Binder variants against an SMI1/KNR4 family protein

The target is an SMI1/KNR4 family protein from Caulobacterales.

Target sequence: MTIENLKQQVAAPDAPFEAFEGPWEPIEAELRTPLPQDYKDFVRLYGNGYFMEFLGIYVPRTSNPNTRFERNAPLISRMFLEAAEEDDEELTYPFWPTPSGLISFGATDNGDMLFWRAQGHPDTWRVVIWDRGLQTFEALDCDLTDFLAGLATGDIQPEAFPGDLLVCDHLFQPHTEGAGEE

Starting minibinder sequence: MKLRLIAFVFAPRFRNGPPFFGEPINSDYSEEEQENLDELFALLEEYGVESFEEFLDLIKNGVPEEIREVLDR

In silico complex, binder last:
Amino acid sequence: MTIENLKQQVAAPDAPFEAFEGPWEPIEAELRTPLPQDYKDFVRLYGNGYFMEFLGIYVPRTSNPNTRFERNAPLISRMFLEAAEEDDEELTYPFWPTPSGLISFGATDNGDMLFWRAQGHPDTWRVVIWDRGLQTFEALDCDLTDFLAGLATGDIQPEAFPGDLLVCDHLFQPHTEGAGEE
Amino acid sequence: MKLRLIAFVFAPRFRNGPPFFGEPINSDYSEEEQENLDELFALLEEYGVESFEEFLDLIKNGVPEEIREVLDR
């Protein structure tokens, strides 16, 4: 139920791009919470890259701000909170920095947003997906590494995700430095 | 305000390298959605918006009418 289960399904790269090994204290201070151990293990072993040719997981301190965890998690919360306030709508979940609120850890090429529900101890946090097309939330009963492993095996099939997700050449592919033409 | 388009402004394009502002490339989009995104990015350029943070600042400070009309489609 840890990083080892994911490694059995999705090989970690020999040379991860922009892997983050810490220090975690500044990142956790910005988010005002400890973060899950499996996430810390994931970003250390896999780094900044492309999962199943469809989604990415934010990594702390990346050179590209659009993959940088500590930039994007607060920004996505701000997006949801400001849009709901502008439309005078209630959100299904609280959002960071509200206690137990959603904290974004990634996104898909379709603009779906991936969250933890930050309820309880970080190692018990569950995945929540916002489906951009339907504008609905889907709660899953799994942590990050079980989520990613389940995608790779086909045991987890989110409603927001395409049915042909396993039709890909690479389960994980490190990004390269700079824009895709360098 | 419609998060559907705003999420696309943010949506990273992981397939072809690091994501960047303003160039959506993976298209499960309808032709209409793509046209709306193209119009939105053209307007954001006219207003000098060069990042997602600047876009959210624009929304917070009062989105111009022509941008709001696109976002409400």
């Amino acid at each position: 139920m840890t990083i080892e289960n994911l490694k059995q399904q999705v090989a970690a790269p020999d040379a991860p791009f922009e892997a983050f090994e810490g220090p975690w204290e500044p990142i956790e201070a910005e988010l005002r919470t400890p973060l899950p151990q499996d996430y810390k293990d994931f970003v250390r072993l896999y780094g900044n890259g492309y999962f199943m040719e469809f989604l990415g997981i934010y990594v702390p301190r990346t050179s590209n701000p659009n993959t940088r965890f500590e930039r994007n998690a607060p920004l996505i919360s701000r997006m949801f909170l400001e849009a709901a306030e502008e439309d005078d709508e209630e959100l299904t979940y609280p959002f960071w920095p509200t206690p137990s609120g959603l904290i974004s850890f990634g996104a898909t090429d379709n603009g779906d947003m991936l969250f933890w529900r930050a309820q309880g101890h970080p190692d018990t946090w569950r995945v929540v997906i916002w489906d951009r097309g339907l504008q609905t939330f889907e709660a899953l009963d799994c942590d990050l590494t079980d989520f990613l492993a389940g995608l790779a095996t086909g045991d987890i099939q989110p409603e927001a995700f395409p049915g042909d997700l396993l039709v890909c050449d690479h389960l994980f592919q490190p990004h390269t430095e700079g824009a895709g033409e360098e | 305000m419609k998060l559907r388009l705003i999420a696309f402004v943010f949506a990273p394009r992981f397939r072809n390298g690091p994501p960047f502002f303003g160039e959506p490339i993976n298209s499960d989009y309808s032709e209409e959605e793509q046209e709306n995104l193209d119009e939105l990015f053209a307007l954001l350029e006219e207003y000098g918006v060069e990042s997602f943070e600047e876009f959210l600042d624009l929304i917070k400070n009062g989105v111009p009418e022509e941008i709001r009309e696109v976002l409400d489609r």

All structures here, and all verdicts on whether an edit strengthens, weakens or maintains binding, are computed rather than measured.

1. The first variant combines F8L and F10L in binder helix 1. Phe8 rests against target Arg132, while Phe10 has no stable contact. Predicted affinity is higher, and this becomes the current lead. Leu8 still meets Arg132, Leu10 reaches target Ile76, and in a shifted pose the backbone of binder Leu3 hydrogen-bonds to target Gln135. Smaller side chains may let the helix settle differently, but neither edit can be credited alone.

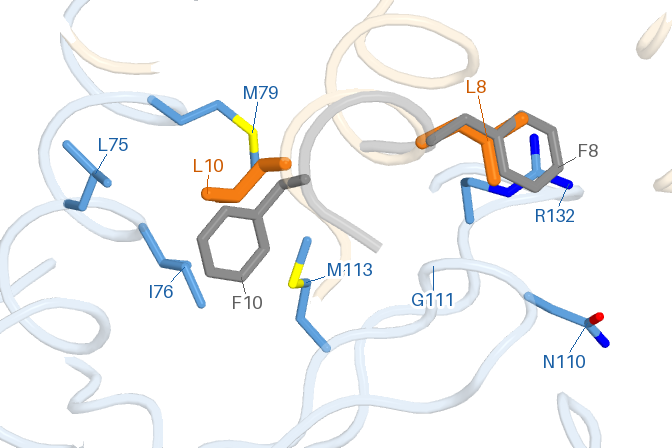
F8L and F10L near target Ile76, Met79 and Arg132, with old side chains gray, new ones orange and target residues blue. The close-ups each come from a single predicted structure, whose polar contacts are dashed; the text counts only contacts that most of the models share.

2. L3R and N16P also lie in helix 1. Leu3 nestles among target Met79, Phe80, Ala83 and Trp130, whereas Asn16 only grazes target Ala179 and Gly180. The pair gives far lower predicted affinity than the current lead, and no reliable pose emerges. Putting a charge into a hydrophobic patch and a proline into a helix could each contribute.

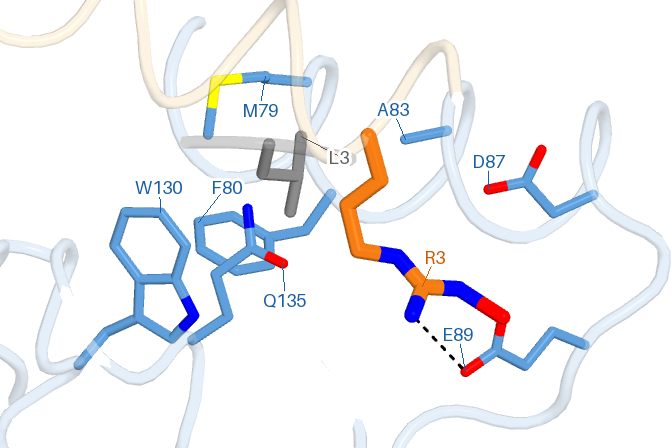
L3R among target Met79, Phe80, Ala83 and Trp130.

3. R4E and L10V come together in helix 1. Arg4 lies against target Gln135 and makes a backbone hydrogen bond to target Arg132, despite their like charges; Leu10 touches target Ile76. Predicted affinity is lower. Neither new residue holds a contact, so the expected attraction between Glu4 and Arg132 does not appear. Valine may also be too short to reach Ile76.

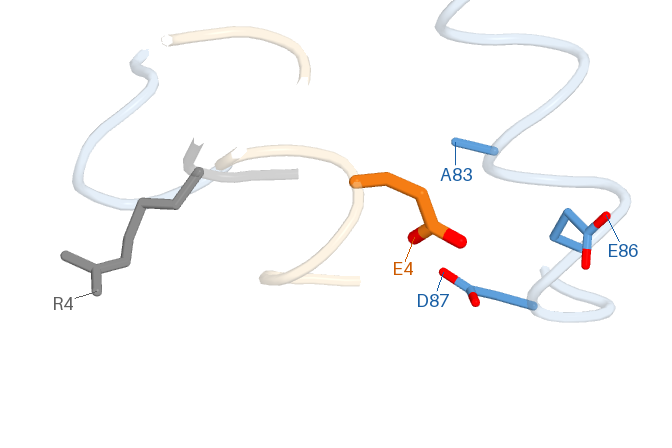
R4E with target Ala83, Glu86 and Asp87, the old binder overlaid on the new pose.

4. M1K changes the binder's first residue, which leans on target Glu86 and hydrogen-bonds through its backbone to target Asp87. The result is lower predicted affinity. The binder shifts, Lys1 lies against target Gln135, and binder Leu3 loses its bond there. Nearby acidic residues apparently do not guarantee a lysine a salt bridge.

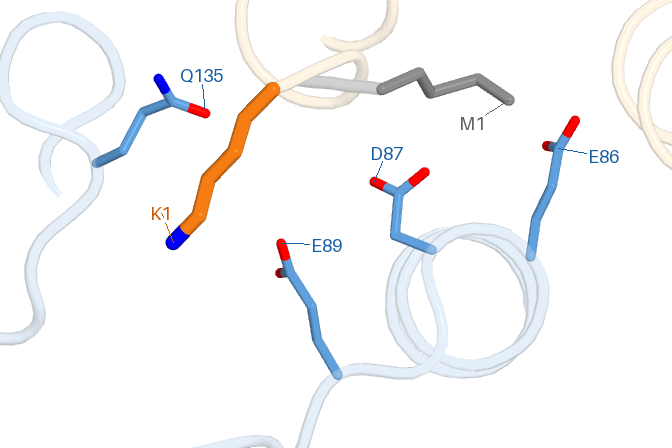
M1K beside target Glu86, Asp87, Glu89 and Gln135.

5. F14R replaces a helix 1 ring that contacts target Tyr50, Gly56, Tyr58 and Ala107. Predicted affinity falls far below that of the current lead, and the binder cannot be placed with confidence. This largely aromatic, uncharged surface probably suits a phenyl ring much better than a strongly hydrated guanidinium group.

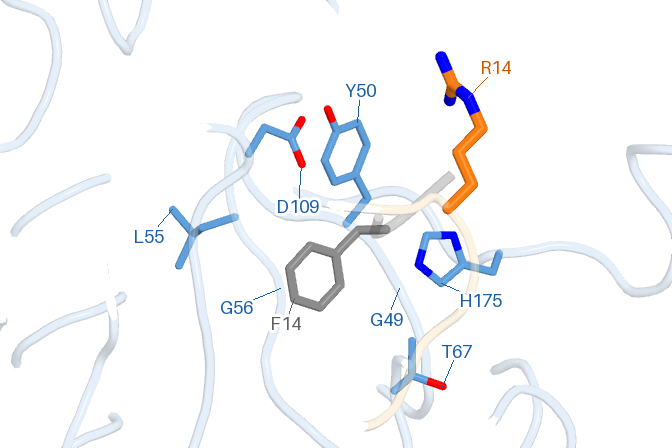
F14R overlaid on the earlier pose, near target Tyr50, Gly56, Thr67 and Asp109.

6. L3I puts an isomer in place of the leucine facing target Met79, Phe80, Ala83 and Trp130. This variant has lower predicted affinity. Ile3 stays in the patch but loses Met79 and the backbone bond to target Gln135, and binder Arg4 loses its bond to target Arg132. Branching closer to the backbone likely spoils the fit, even with hydrophobicity preserved.

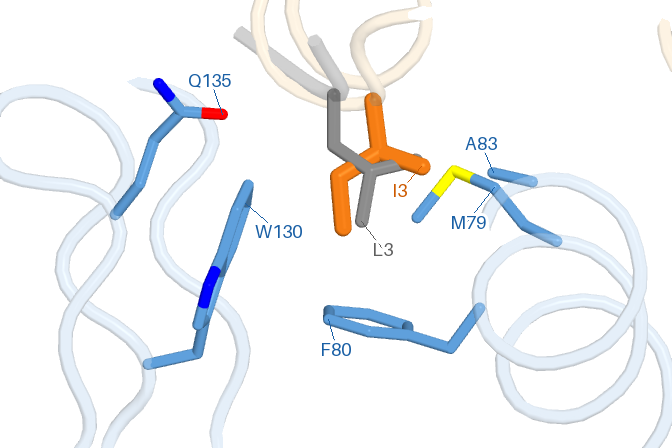
L3I with target Met79, Phe80, Ala83, Trp130 and Gln135.

7. R4M removes the binder charge that sits beside target Arg132 and Gln135. Predicted affinity comes out lower, with no dependable pose to inspect. Relieving a like-charge pairing might seem helpful, and methionine could in principle keep a backbone bond, so the contacts do not explain this result.

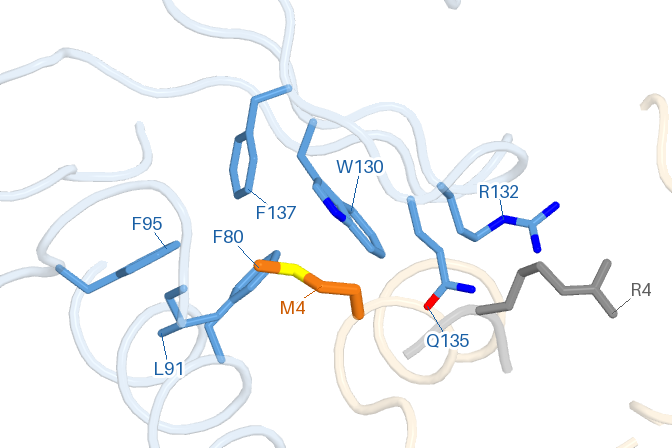
R4M overlaid on the earlier pose, near target Trp130, Arg132 and Gln135.

8. R15M edits the helix 1 arginine that forms a salt bridge with target Asp109. Relative to the current lead, predicted affinity is lower. Met15 finds no lasting partner, the pose moves, and binder Met1 and Leu3 lose their backbone bonds to the target. The charge pair probably helps hold the whole helix in position.

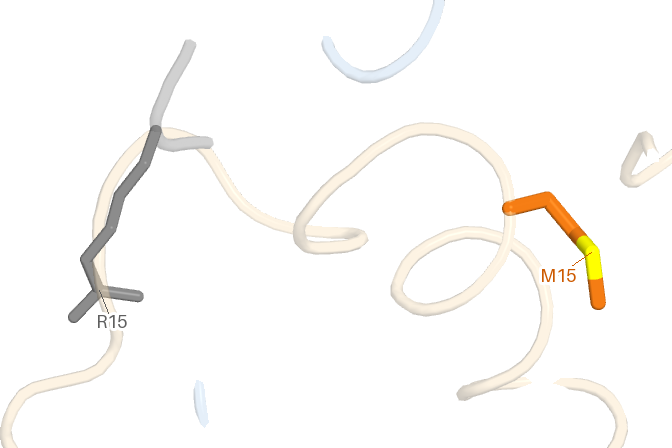
R15M with the old binder overlaid on the new pose and no target residue close enough to draw.

9. L3K returns to the leucine set against target Met79, Phe80, Ala83 and Trp130. The edit lowers predicted affinity. Lys3 keeps most of that packing and adds a salt bridge to target Glu89, but gives up Met79 and the bond to target Gln135. Binder Phe52 also leaves target Leu75 and Met79. Lysine's carbon chain seems only a partial substitute for leucine.

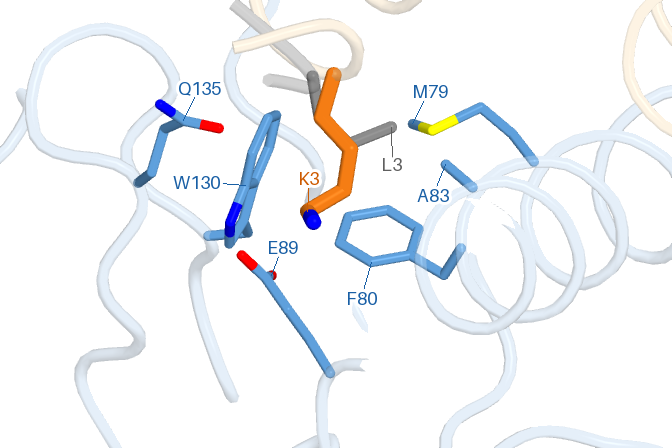
L3K among target Met79, Phe80, Glu89 and Trp130.

10. K2H, in the binder's opening loop, is paired with F14M. Lys2 only brushes target Asp87 and Gln135, while Phe14 sits against target Tyr50, Gly56, Tyr58 and Ala107. Predicted affinity is far lower, and the pose is uncertain. Loss of the ring is the likelier cause, given F14R, although this variant does not isolate it.

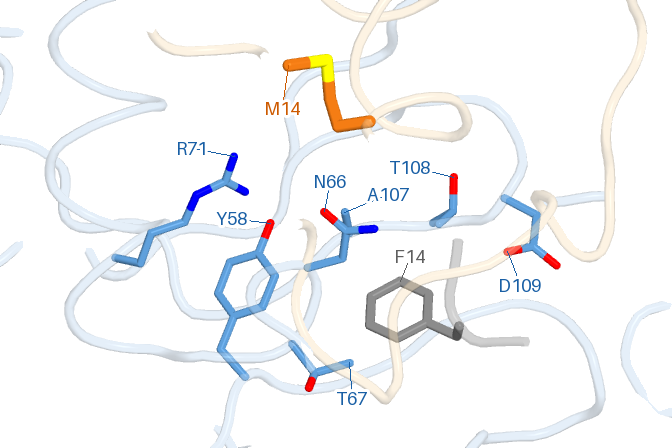
F14M overlaid on the earlier pose, near target Tyr58, Thr67 and Ala107.

11. R68P alters binder helix 4, where Arg68 forms salt bridges with target Glu86 and Asp87. Lower predicted affinity follows. Pro68 makes no stable contact, and the binder repositions, gaining some helix 1 packing but breaking the bridge from its Glu33 to target Arg132. Both the lost charge and proline's tendency to disrupt helices may matter.

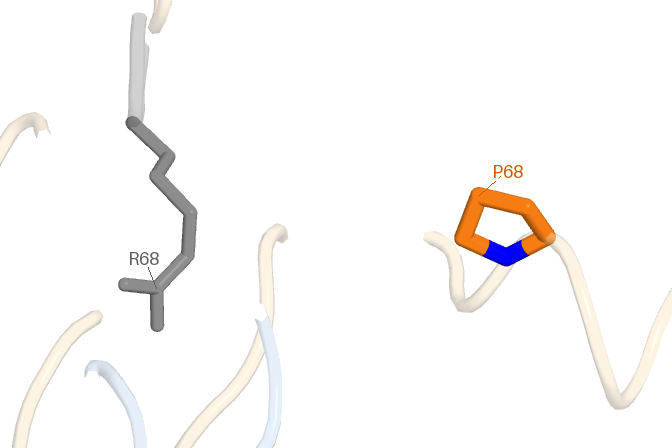
R68P with the old binder overlaid on the new pose and no target residue within drawing range.

12. P12K replaces a proline within helix 1 that scarcely reaches target Asp109. Predicted affinity is higher, so P12K joins F8L and F10L in the current lead. Lys12 hydrogen-bonds to the backbone of Asp109. In the shifted pose, binder Lys2 pairs with target Glu86 and binder Leu10 meets target Met113, while binder Met1 loses its contacts. The gain may reflect the new bond, a more regular helix, or both.

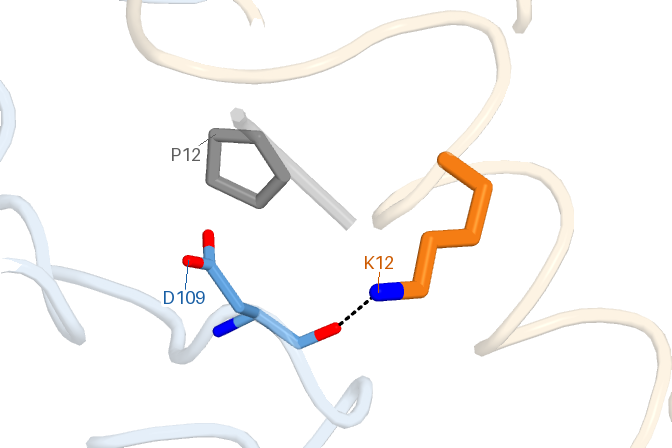
P12K beside target Asp109, the old binder overlaid on the new pose.

13. L10F restores the starting residue at a position where leucine now touches target Met113. This raises predicted affinity, and the variant becomes the current lead. Phe10 spans target Tyr58, Asn72, Ile76 and Met113, although binder Asn26 and Asp28 let go of target Asn110. The same ring had no stable contact at the start, so its value probably depends on the pose reached with Leu8 and Lys12.

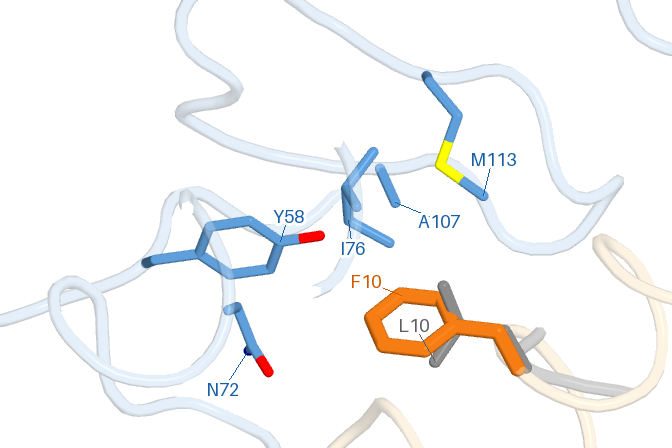
L10F among target Tyr58, Asn72, Ile76, Ala107 and Met113.

14. L56D falls in binder helix 3, where Leu56 lies across target Leu75, Arg78 and Met79. Predicted affinity is far lower, and no trustworthy pose is found. Although Arg78 offers an opposite charge, burying a short carboxylate against leucine and methionine likely costs more than any pairing could return.

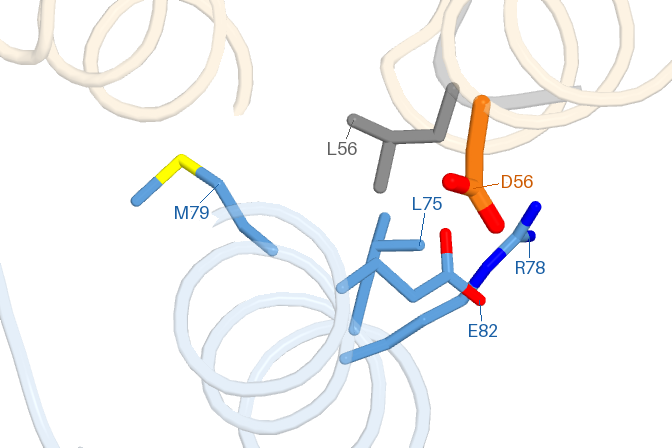
L56D overlaid on the earlier pose, near target Leu75, Arg78, Met79 and Glu82.

15. R13F changes a helix 1 arginine with no persistent target contact. Predicted affinity is higher, and the edit is carried into the current lead. Phe13 makes a backbone hydrogen bond to target Asn66, and binder Phe14 gains packing against target Gly56, Tyr58 and Thr67, while binder Lys12 loses its bond to target Asp109. The new ring has no clear partner, so it may act indirectly by seating its neighbor.

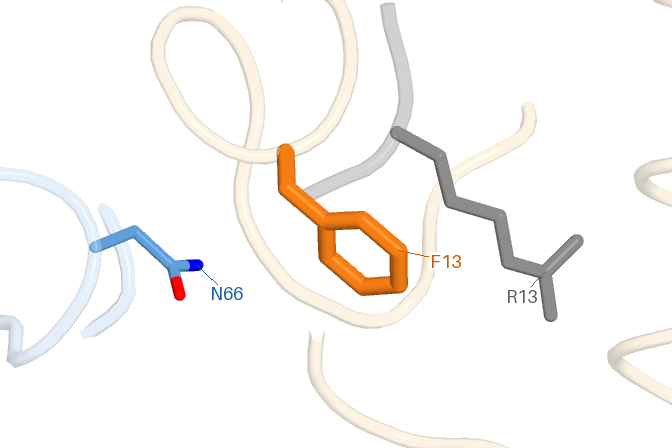
R13F beside target Asn66.

16. L8P in helix 1 accompanies E53D in helix 3. Leu8 touches target Asn110 and Arg132; Glu53 forms a salt bridge with target Arg71 and rests on target Leu75. Predicted affinity is essentially unchanged, and the current lead stays. Asp53 keeps the same partners, Pro8 retains Arg132, and binder Arg4 and Tyr29 gain hydrogen bonds to the target backbone. Both edits may be tolerated, or their effects may cancel.

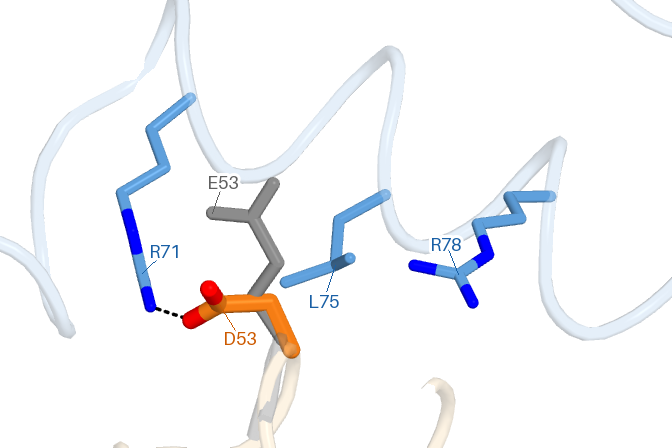
E53D with target Arg71, Leu75 and Arg78.

The best design overall is variant 15. It differs from the start by F8L, P12K and R13F, with phenylalanine back at position 10. Its predicted affinity is far higher than that of the start, and its interface is modelled with confidence.

Final sequence: MKLRLIALVFAKFFRNGPPFFGEPINSDYSEEEQENLDELFALLEEYGVESFEEFLDLIKNGVPEEIREVLDR

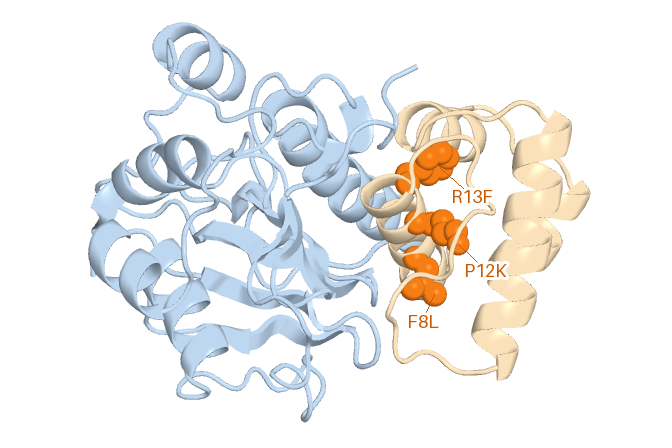
The whole final complex, with the target pale blue, the binder pale orange and side chains that differ from the start as orange spheres.

The predictions favor a binder whose helix 1 presents well-fitted hydrophobic side chains: leucine at 3 for target Met79, Phe80 and Trp130, and phenylalanine at 10 and 14 for the surface around target Tyr58 and Ala107. They also favor arginine at 15, opposite target Asp109, and at 4, for less clear reasons. Binder Leu8, Lys12 and Phe13 may help mainly by positioning this helix.

On helix 3, the favored pattern places nonpolar Phe52 and Leu56 over target Leu75 and Met79, with acidic residues at binder positions 53 and 57 facing target Arg71 and Arg78. The predictions argue against charges at binder positions 3, 14 and 56, isoleucine at 3, lysine at 1, methionine at 4 or 15, and proline at 68.